# Recognizing a strand edge and a helix on HypA

HypA is a metallochaperone that helps deliver nickel to maturing hydrogenases. The target here came from the DPANN group of archaea, and the binder was an 80-residue miniprotein.

Target sequence: MHEIAVANRIIEEAKRQKEDVRALKVEVGELAEISAKEVEEALKQMVDWEVEVGFVESKIKCSCGFEGRARIVDRGHGYCVFNCPDCGASGKSMSVLEGGEIKIVGVG

Starting binder: DIVTMDPEKALDLNVMIGAEGAGYYDAFLSKDEDGNYILEANLVDVLSGEILAPNLILELVKIPGKENTWRIELIAQLPQ

The predicted pose of the binder on its target:
Amino acid sequence: MHEIAVANRIIEEAKRQKEDVRALKVEVGELAEISAKEVEEALKQMVDWEVEVGFVESKIKCSCGFEGRARIVDRGHGYCVFNCPDCGASGKSMSVLEGGEIKIVGVG
Amino acid sequence: DIVTMDPEKALDLNVMIGAEGAGYYDAFLSKDEDGNYILEANLVDVLSGEILAPNLILELVKIPGKENTWRIELIAQLPQ
């Protein structure tokens, strides 16, 4: 399960940052391979800490001139497929400015 | 690495695909002239964002007996 592997990495990193973890804040980007909901559910099943998971809206820049939120074409366990909502094109002419990452933003 | 997806829905589109503790980011899926599904990607650490292996060429190889289930196999790593 991709979400369990990601959650385990998050838990291990939190424990590396603090010896006695009681609280965890995570941000999950819209385009990440695992959704914020999946990360939150996995974390809450694996630890008894105070877990808060936030969602970060995507922002892409396309060579067609579009800058804004990506269109999600398909999503499932361990993947996200997206394109430019304006031109429908993709490939290497697009860059992800925001919402492509999973980040620990607080450990307490 | 295994993914369950319909690659026909992702043709010529951007994708992000998870790999244990890492992910295939900056990734683009296409189909070659023989009908093989080809993924161009960087392998990136999921938490740090560090590029672990850049400019990979991978293939999605169908796992027999499982619907829309693919093994991700490394073909090459292009020079930078």
């Amino acid at each position: 399960m991709h979400e369990i592997a990601v959650a385990n990495r998050i838990i291990e990193e939190a424990k590396r940052q603090k010896e006695d973890v009681r609280a965890l804040k995570v941000e999950v980007g819209e385009l990440a391979e695992i959704s914020a909901k999946e990360v939150e559910e996995a974390l809450k099943q694996m630890v008894d800490w105070e877990v808060e998971v936030g969602f970060v809206e995507s922002k892409i820049k396309c060579s067609c001139g579009f800058e804004g939120r990506a269109r999600i074409v398909d999503r499932g366990h361990g993947y996200c497929v997206f394109n430019c909502p304006d031109c429908g094109a993709s490939g290497k002419s697009m860059s992800v400015l925001e919402g492509g990452e999973i980040k620990i933003v607080g450990v307490g | 690495d295994i993914v369950t997806m319909d690659p026909e829905k992702a043709l010529d589109l951007n994708v992000m695909i998870g790999a244990e503790g890492a992910g295939y980011y900056d990734a683009f899926l296409s189909k070659d002239e023989d009908g093989n599904y080809i993924l161009e990607a960087n392998l990136v650490d999921v938490l740090s964002g560090e590029i672990l292996a850049p400019n990979l060429i991978l293939e999605l190889v169908k796992i027999p007996g499982k619907e829309n289930t693919w093994r991700i196999e490394l073909i090459a790593q292009l020079p930078q």

The site comprised an exposed target strand around Tyr79 to Phe82, nearby loops, and a helical face bearing Arg9, Ile10 and Glu13 beside Ile102. The binder's second strand paired with the exposed strand, while a binder loop lay against the helix.

All structures and outcomes described here were predicted computationally and may not reflect real binding. Each design changed the best binder so far, the incumbent, and replaced it only if it ranked higher. Changed residues belong to the binder, and their contact partners to the target.

## Along the target strand

The first design changed Asn14 to Ser. In the binder's second strand, Asn14 paired backbones with target Phe82, touched Phe82 and Met94, and hydrogen-bonded to the Gly91 backbone. Computed against the incumbent, binding was about level. Serine lost Met94 but kept both hydrogen-bonding partners, which may have sufficed.

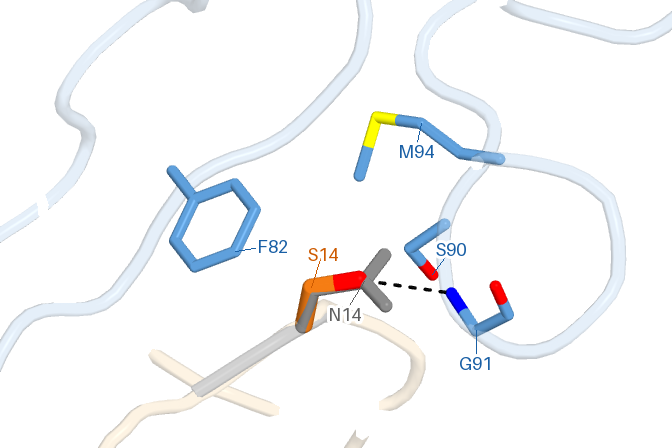
Asn14 to Ser near target Phe82, Gly91 and Met94, with the old side chain gray, the new one orange and target residues blue. Throughout, dashed lines are the polar contacts of just the one model drawn; the discussion ignores those that don't recur across predictions.

Next came Ala10 to Val, at a loop position resting on target Val81. According to the model, this likely diminished binding. Valine still touched Val81, so the contacts offered no explanation, although a branched side chain may have fitted the loop poorly.

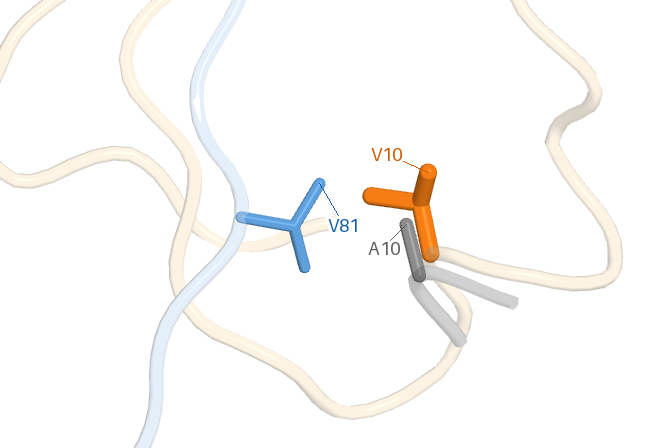
Ala10 to Val beside target Val81.

## The helical face

Leu47 to Gln altered a loop residue nestled against target Arg9, Ile10, Glu13 and Ile102. Swapped into the incumbent, it impaired predicted binding. Glutamine retained only Glu13 of these and reached Ile104. A polar amide was probably a poor cover for the two isoleucines that leucine had shielded.

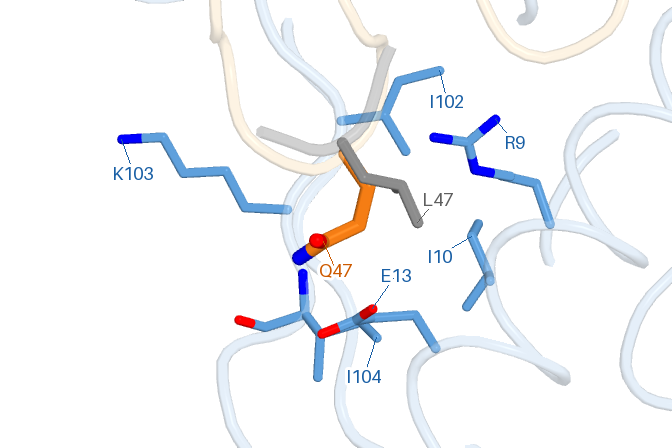
Leu47 to Gln among target Arg9, Ile10, Glu13, Ile102 and Ile104.

Leu47 to Asp, at the same patch, was combined with Met5 to Ile, where the first strand touched target Tyr79. The predicted result was a large decrease in binding. The model could not place the binder reliably, leaving no contacts to interpret. Burying a carboxylate against isoleucines would be costly, but either change could have contributed.

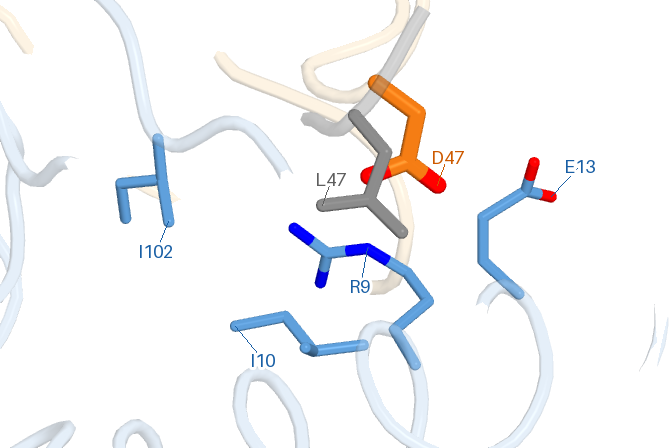
Leu47 to Asp with target Arg9, Ile10, Glu13 and Ile102.

Leu47 to Ser put a small hydroxyl side chain in place of the leucine spanning the helix and Ile102. Its effect on modelled binding was detrimental. Serine hydrogen-bonded to target Arg9 and touched Glu13, but left Ile10 and Ile102, while binder Gly21 lost its bond to Arg9. The new polar contact apparently could not repay the lost nonpolar packing.

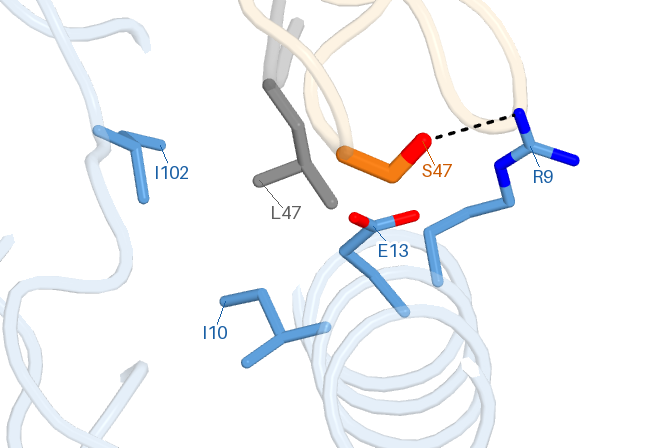
Leu47 to Ser facing target Arg9, Ile10, Glu13 and Ile102.

## Around Val81 and the strand pairing

One design joined Ala10 to Tyr with Leu13 to Ile. Both old residues touched target Val81, and Leu13, in the second strand, also met Val73 and Asn83. Following these changes, the binder was expected to bind much more weakly. Yet Tyr10 added a hydrogen bond to Asp74 and packing on Tyr79, and Ile13 traded Asn83 for Ser90. Crowding at position 10 would fit the earlier valine result, though the pair could not be separated.

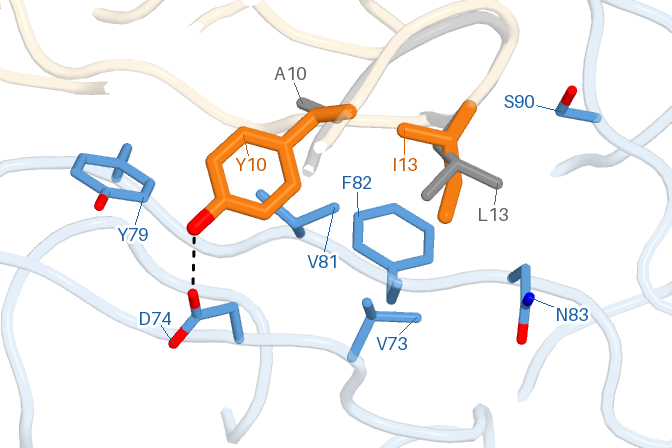
Ala10 to Tyr and Leu13 to Ile near target Val73, Asp74, Tyr79, Val81 and Ser90.

Leu13 to Lys, over the same target valines, accompanied Phe28 to Leu, where the third strand lay on target Gly91. In the computed comparison, binding stayed flat. Lys13 still reached Val73 and Val81, presumably through its hydrocarbon stem, while Leu28 only grazed Ser90 and Gly91. Neither original side chain seemed essential.

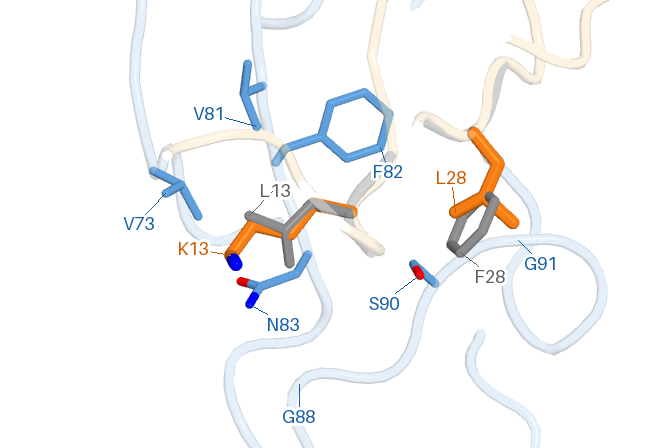
Leu13 to Lys and Phe28 to Leu near target Val73, Val81, Ser90 and Gly91.

Ile2 to Thr changed a first-strand residue that merely brushed target His2. The model suggested no effect on binding. Threonine made no lasting contact, and there had probably been little to lose.

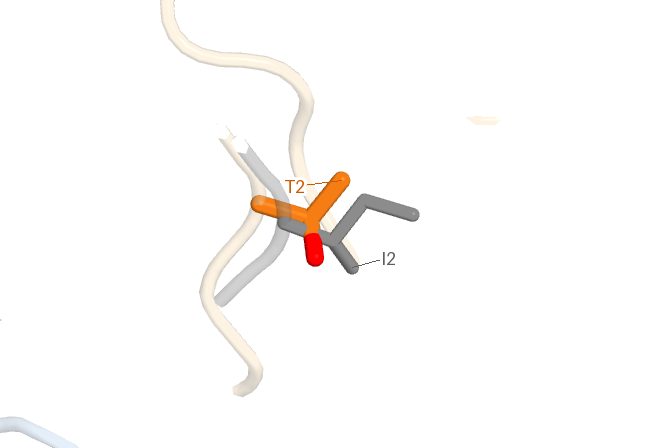
Ile2 to Thr, with no target residue near enough to be drawn.

Val15 to Phe enlarged a second-strand side chain seated on target Val81. Introduced into the incumbent, it weakened predicted binding. The ring kept Val81 and reached Tyr79, as did binder Ile17. These added contacts did not explain the decline; the ring may have been too bulky between the paired strands and their neighbors.

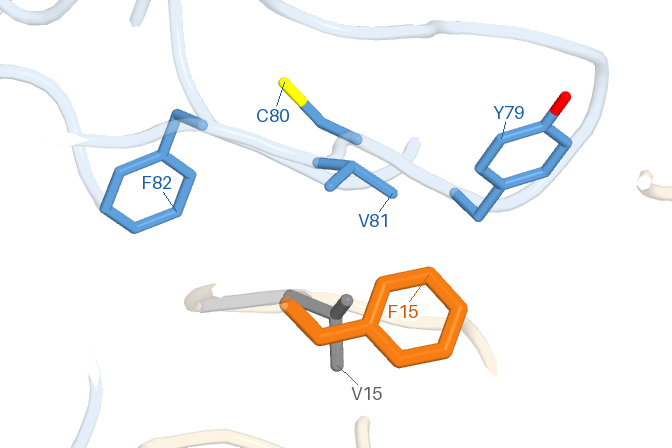
Val15 to Phe beside target Tyr79 and Val81.

Further along, Met16 to Phe came with Ile17 to Tyr. Met16 touched target Leu31 and Gly100 and paired backbones with Cys80, whereas Ile17 skimmed Glu33, Gly78 and Tyr79. Computed binding fell sharply. Phe16 kept its partners and added Phe82, and Tyr17 leaned on Tyr79, but binder Val46 lost Ile102 and Leu47 lost Glu13. The two rings may have shifted the binder on the helical face.

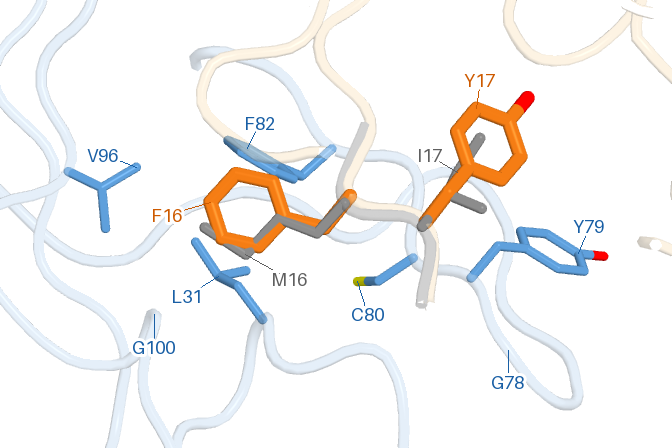
Met16 to Phe and Ile17 to Tyr near target Leu31, Tyr79, Cys80, Phe82 and Gly100.

## Glu33 and its surroundings

Met16 to Leu was paired with Leu47 to Phe, altering the contact with target Leu31 and Gly100 together with that on the helix. The predicted effect was unfavorable. Leu16 kept its backbone pairing but exchanged those side-chain partners for Glu33, and binder Tyr25 moved its hydrogen bond from Glu33 to Gly100. Phe47 held Arg9, Ile10 and Ile102 but lost Glu13. Both replacements were nonpolar, suggesting that shape mattered at one or both positions.

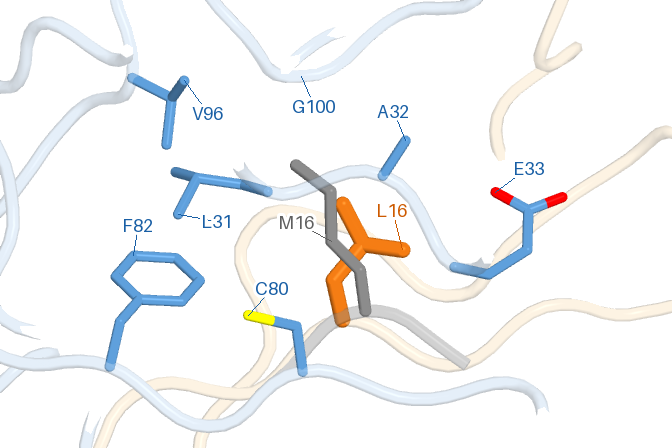
Met16 to Leu near target Leu31, Glu33, Cys80 and Gly100.

Gly18 to Ser added a side chain where the second strand paired backbones with target Gly78. Afterward, the binder was expected to bind about as strongly as before. Serine preserved the pairing, hydrogen-bonded to His2 and touched Glu33. There seemed to be room for it, but such bonds often just replace bonds to water.

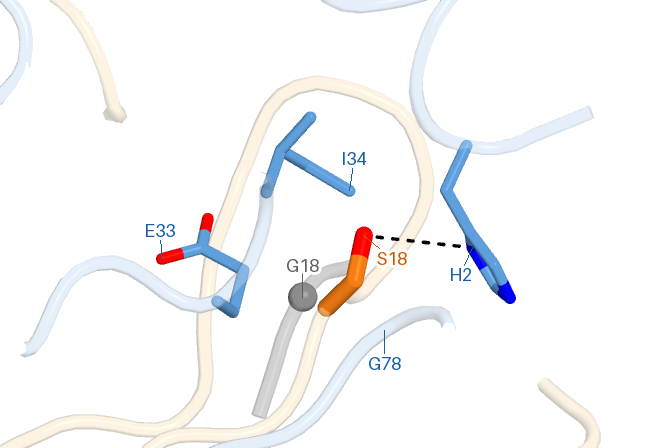
Gly18 to Ser among target His2, Glu33 and Gly78.

Leu13 to Tyr, over target Val73, Val81 and Asn83, was tried with Val46 to Asp, a loop position touching target Ile102. Relative to the incumbent, computed binding declined. Tyr13 kept leucine's partners, but Asp46 left Ile102 and sat near the like-charged Glu33. Binder Val15 also lost Val81, and Tyr25 its bond to Glu33. Replacing nonpolar packing with an acid was a plausible cause, though tyrosine's bulk could have contributed.

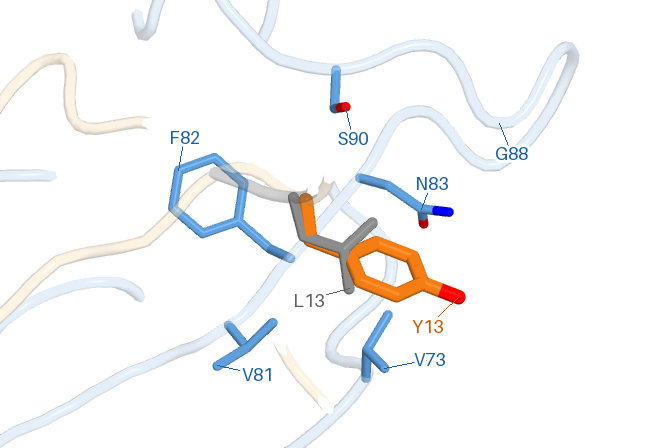
Leu13 to Tyr over target Val73, Val81 and Asn83.

Tyr25 to Glu replaced a third-strand residue hydrogen-bonded to target Glu33. Judging by the model, binding was likely unaffected. Glu25 lay against Glu33 despite their shared charge. The hydrogen bond therefore seemed dispensable, and a nearby like charge was not necessarily costly.

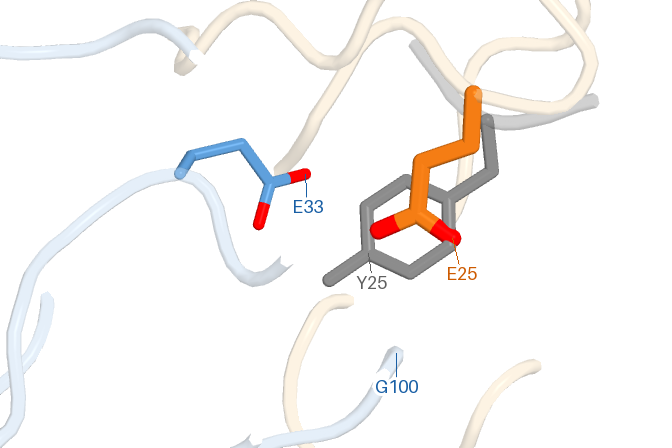
Tyr25 to Glu near target Glu33 and Gly100.

## The rim and the helix

Ile2 to Lys introduced a charge at the position that brushed target His2. Placed in the incumbent, it did not appreciably alter predicted binding. Like threonine, lysine found no stable partner, consistent with a position outside the working interface.

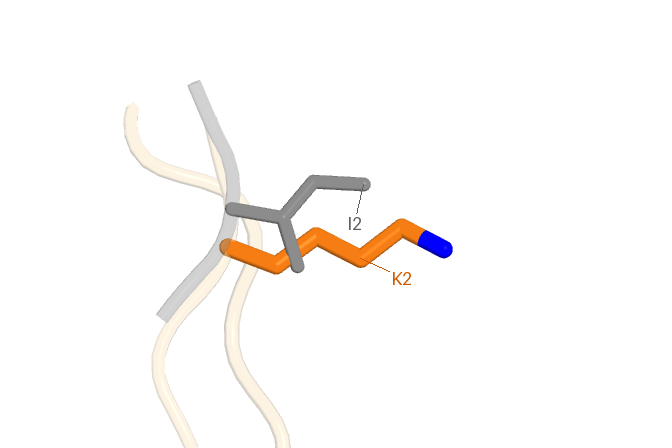
Ile2 to Lys, with no target residue within drawing range.

Glu40 to Arg reversed a fourth-strand charge that formed a salt bridge with target Lys92, while Leu47 to Asn changed the leucine against the helix and Ile102. The modelled outcome was a steep drop in binding. Arg40 had no steady partner, Asn47 only skirted the patch, and binder Val3 lost Tyr79. The drop agreed with the other polar replacements of Leu47, but the salt bridge's share remained unknown.

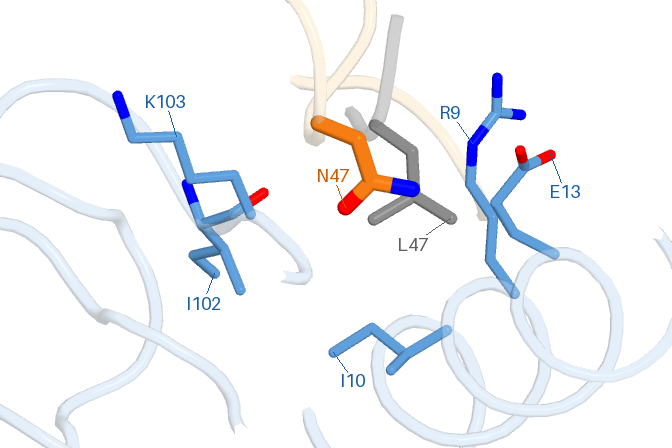
Leu47 to Asn near target Arg9, Ile10, Glu13 and Ile102.

## The Gly91 loop and its neighbors

Asn14 to Gln lengthened the amide that touched target Phe82 and Met94 and bonded to the Gly91 backbone. The effect on predicted binding was favorable, and this design became the incumbent. Gln14 kept the pairing with Phe82 and hydrogen-bonded to the backbones of both Gly91 and Met94, while binder Asp12 gained a backbone bond to Gly91. The extra methylene probably let the amide reach further along the loop than asparagine or serine could.

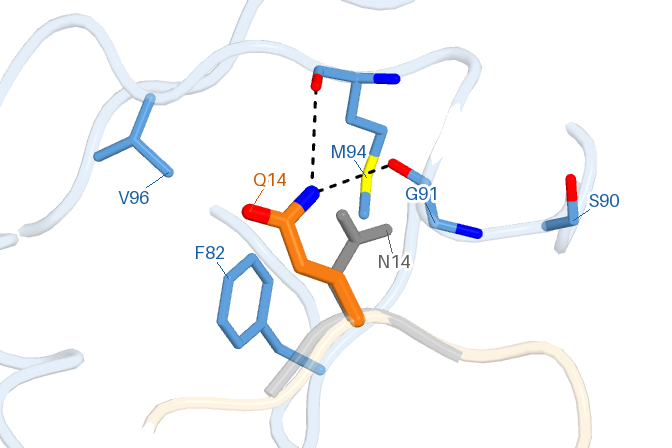
Asn14 to Gln among target Phe82, Ser90, Gly91 and Met94.

On that background, Lys9 to Tyr came with Asp12 to Ala. Lys9, in a loop, touched target Asp74, and Asp12 made the new second-strand bond to Gly91. With both changes, the binder was predicted to bind far more weakly. Tyr9 made only glancing contact around Asp74, and Ala12 no longer held Gly91. Losing a positive charge beside an acid, or disturbing the start of the strand, could have been responsible.

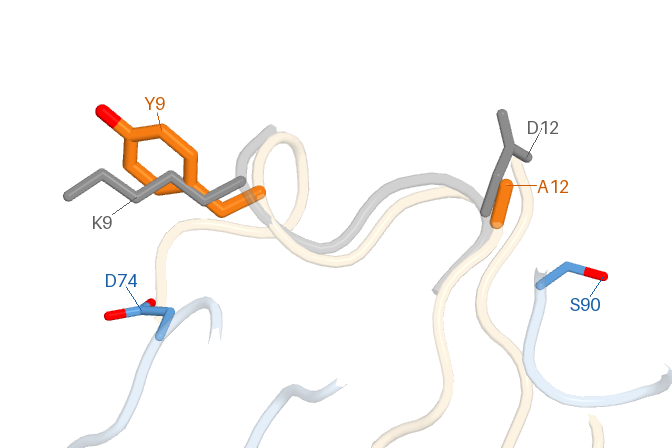
Lys9 to Tyr and Asp12 to Ala near target Asp74 and Ser90.

Leu13 to Ala and Gly21 to Asp were also made in the Gln14 incumbent. Leu13 covered target Val73, Val81 and Asn83, while the backbone of Gly21, in a loop, bonded to target Arg9. Computed binding improved, and both changes were kept. Ala13 and Asp21 made only faint contacts, the latter with Arg9. Binder Ala19 gained a backbone bond to His2, and Gln14 exchanged its bond to Met94 for packing against it, while Asp12 lost Gly91. The contacts did not clearly explain the gain; easier seating of the strand and attraction to Arg9 were both possible.

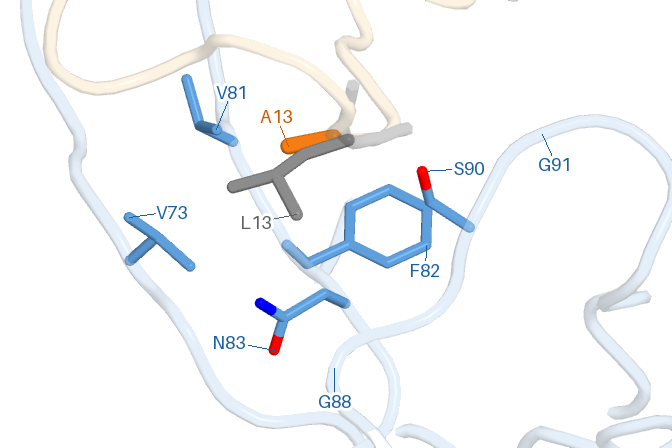
Leu13 to Ala near target Val73, Val81, Asn83 and Ser90.

## What the target asks of a binder

The best design carried Leu13 to Ala, Asn14 to Gln and Gly21 to Asp. It ranked far above the start in predicted binding, with a confidently modelled interface.

Final binder: DIVTMDPEKALDAQVMIGAEDAGYYDAFLSKDEDGNYILEANLVDVLSGEILAPNLILELVKIPGKENTWRIELIAQLPQ

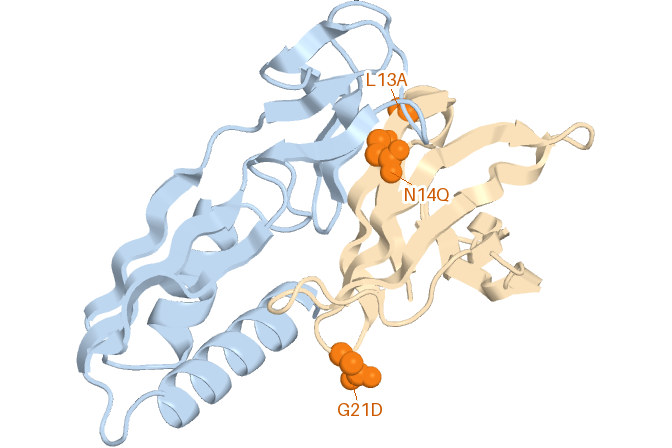
The final complex, with the target pale blue, the binder pale orange and the side chains differing from the start as orange spheres.

The predictions favored a binder that paired its strand with the target's, through positions 14, 16 and 18 opposite Phe82, Cys80 and Gly78. Glutamine suited position 14, where it could reach the Gly91 loop. Small nonpolar residues, Ala10 and Val15, were preferred over target Val81, and Met16 was best retained, although it was never changed alone.

On the helical face, the predictions favored leucine at 47, covering target Ile10 and Ile102, with Val46 alongside and Asp45 forming a salt bridge to Arg9. Ala13 and Asp21 were favored as a pair, while positions 2, 18 and 25 tolerated the replacements tried.

The changes to avoid were polar residues at 47 and added bulk at 10 or 15. With less certainty, the predictions also discouraged paired aromatics at 16 and 17, an acid at 46, and replacing Lys9 and Asp12 together. Extra contacts alone were a poor guide to predicted binding.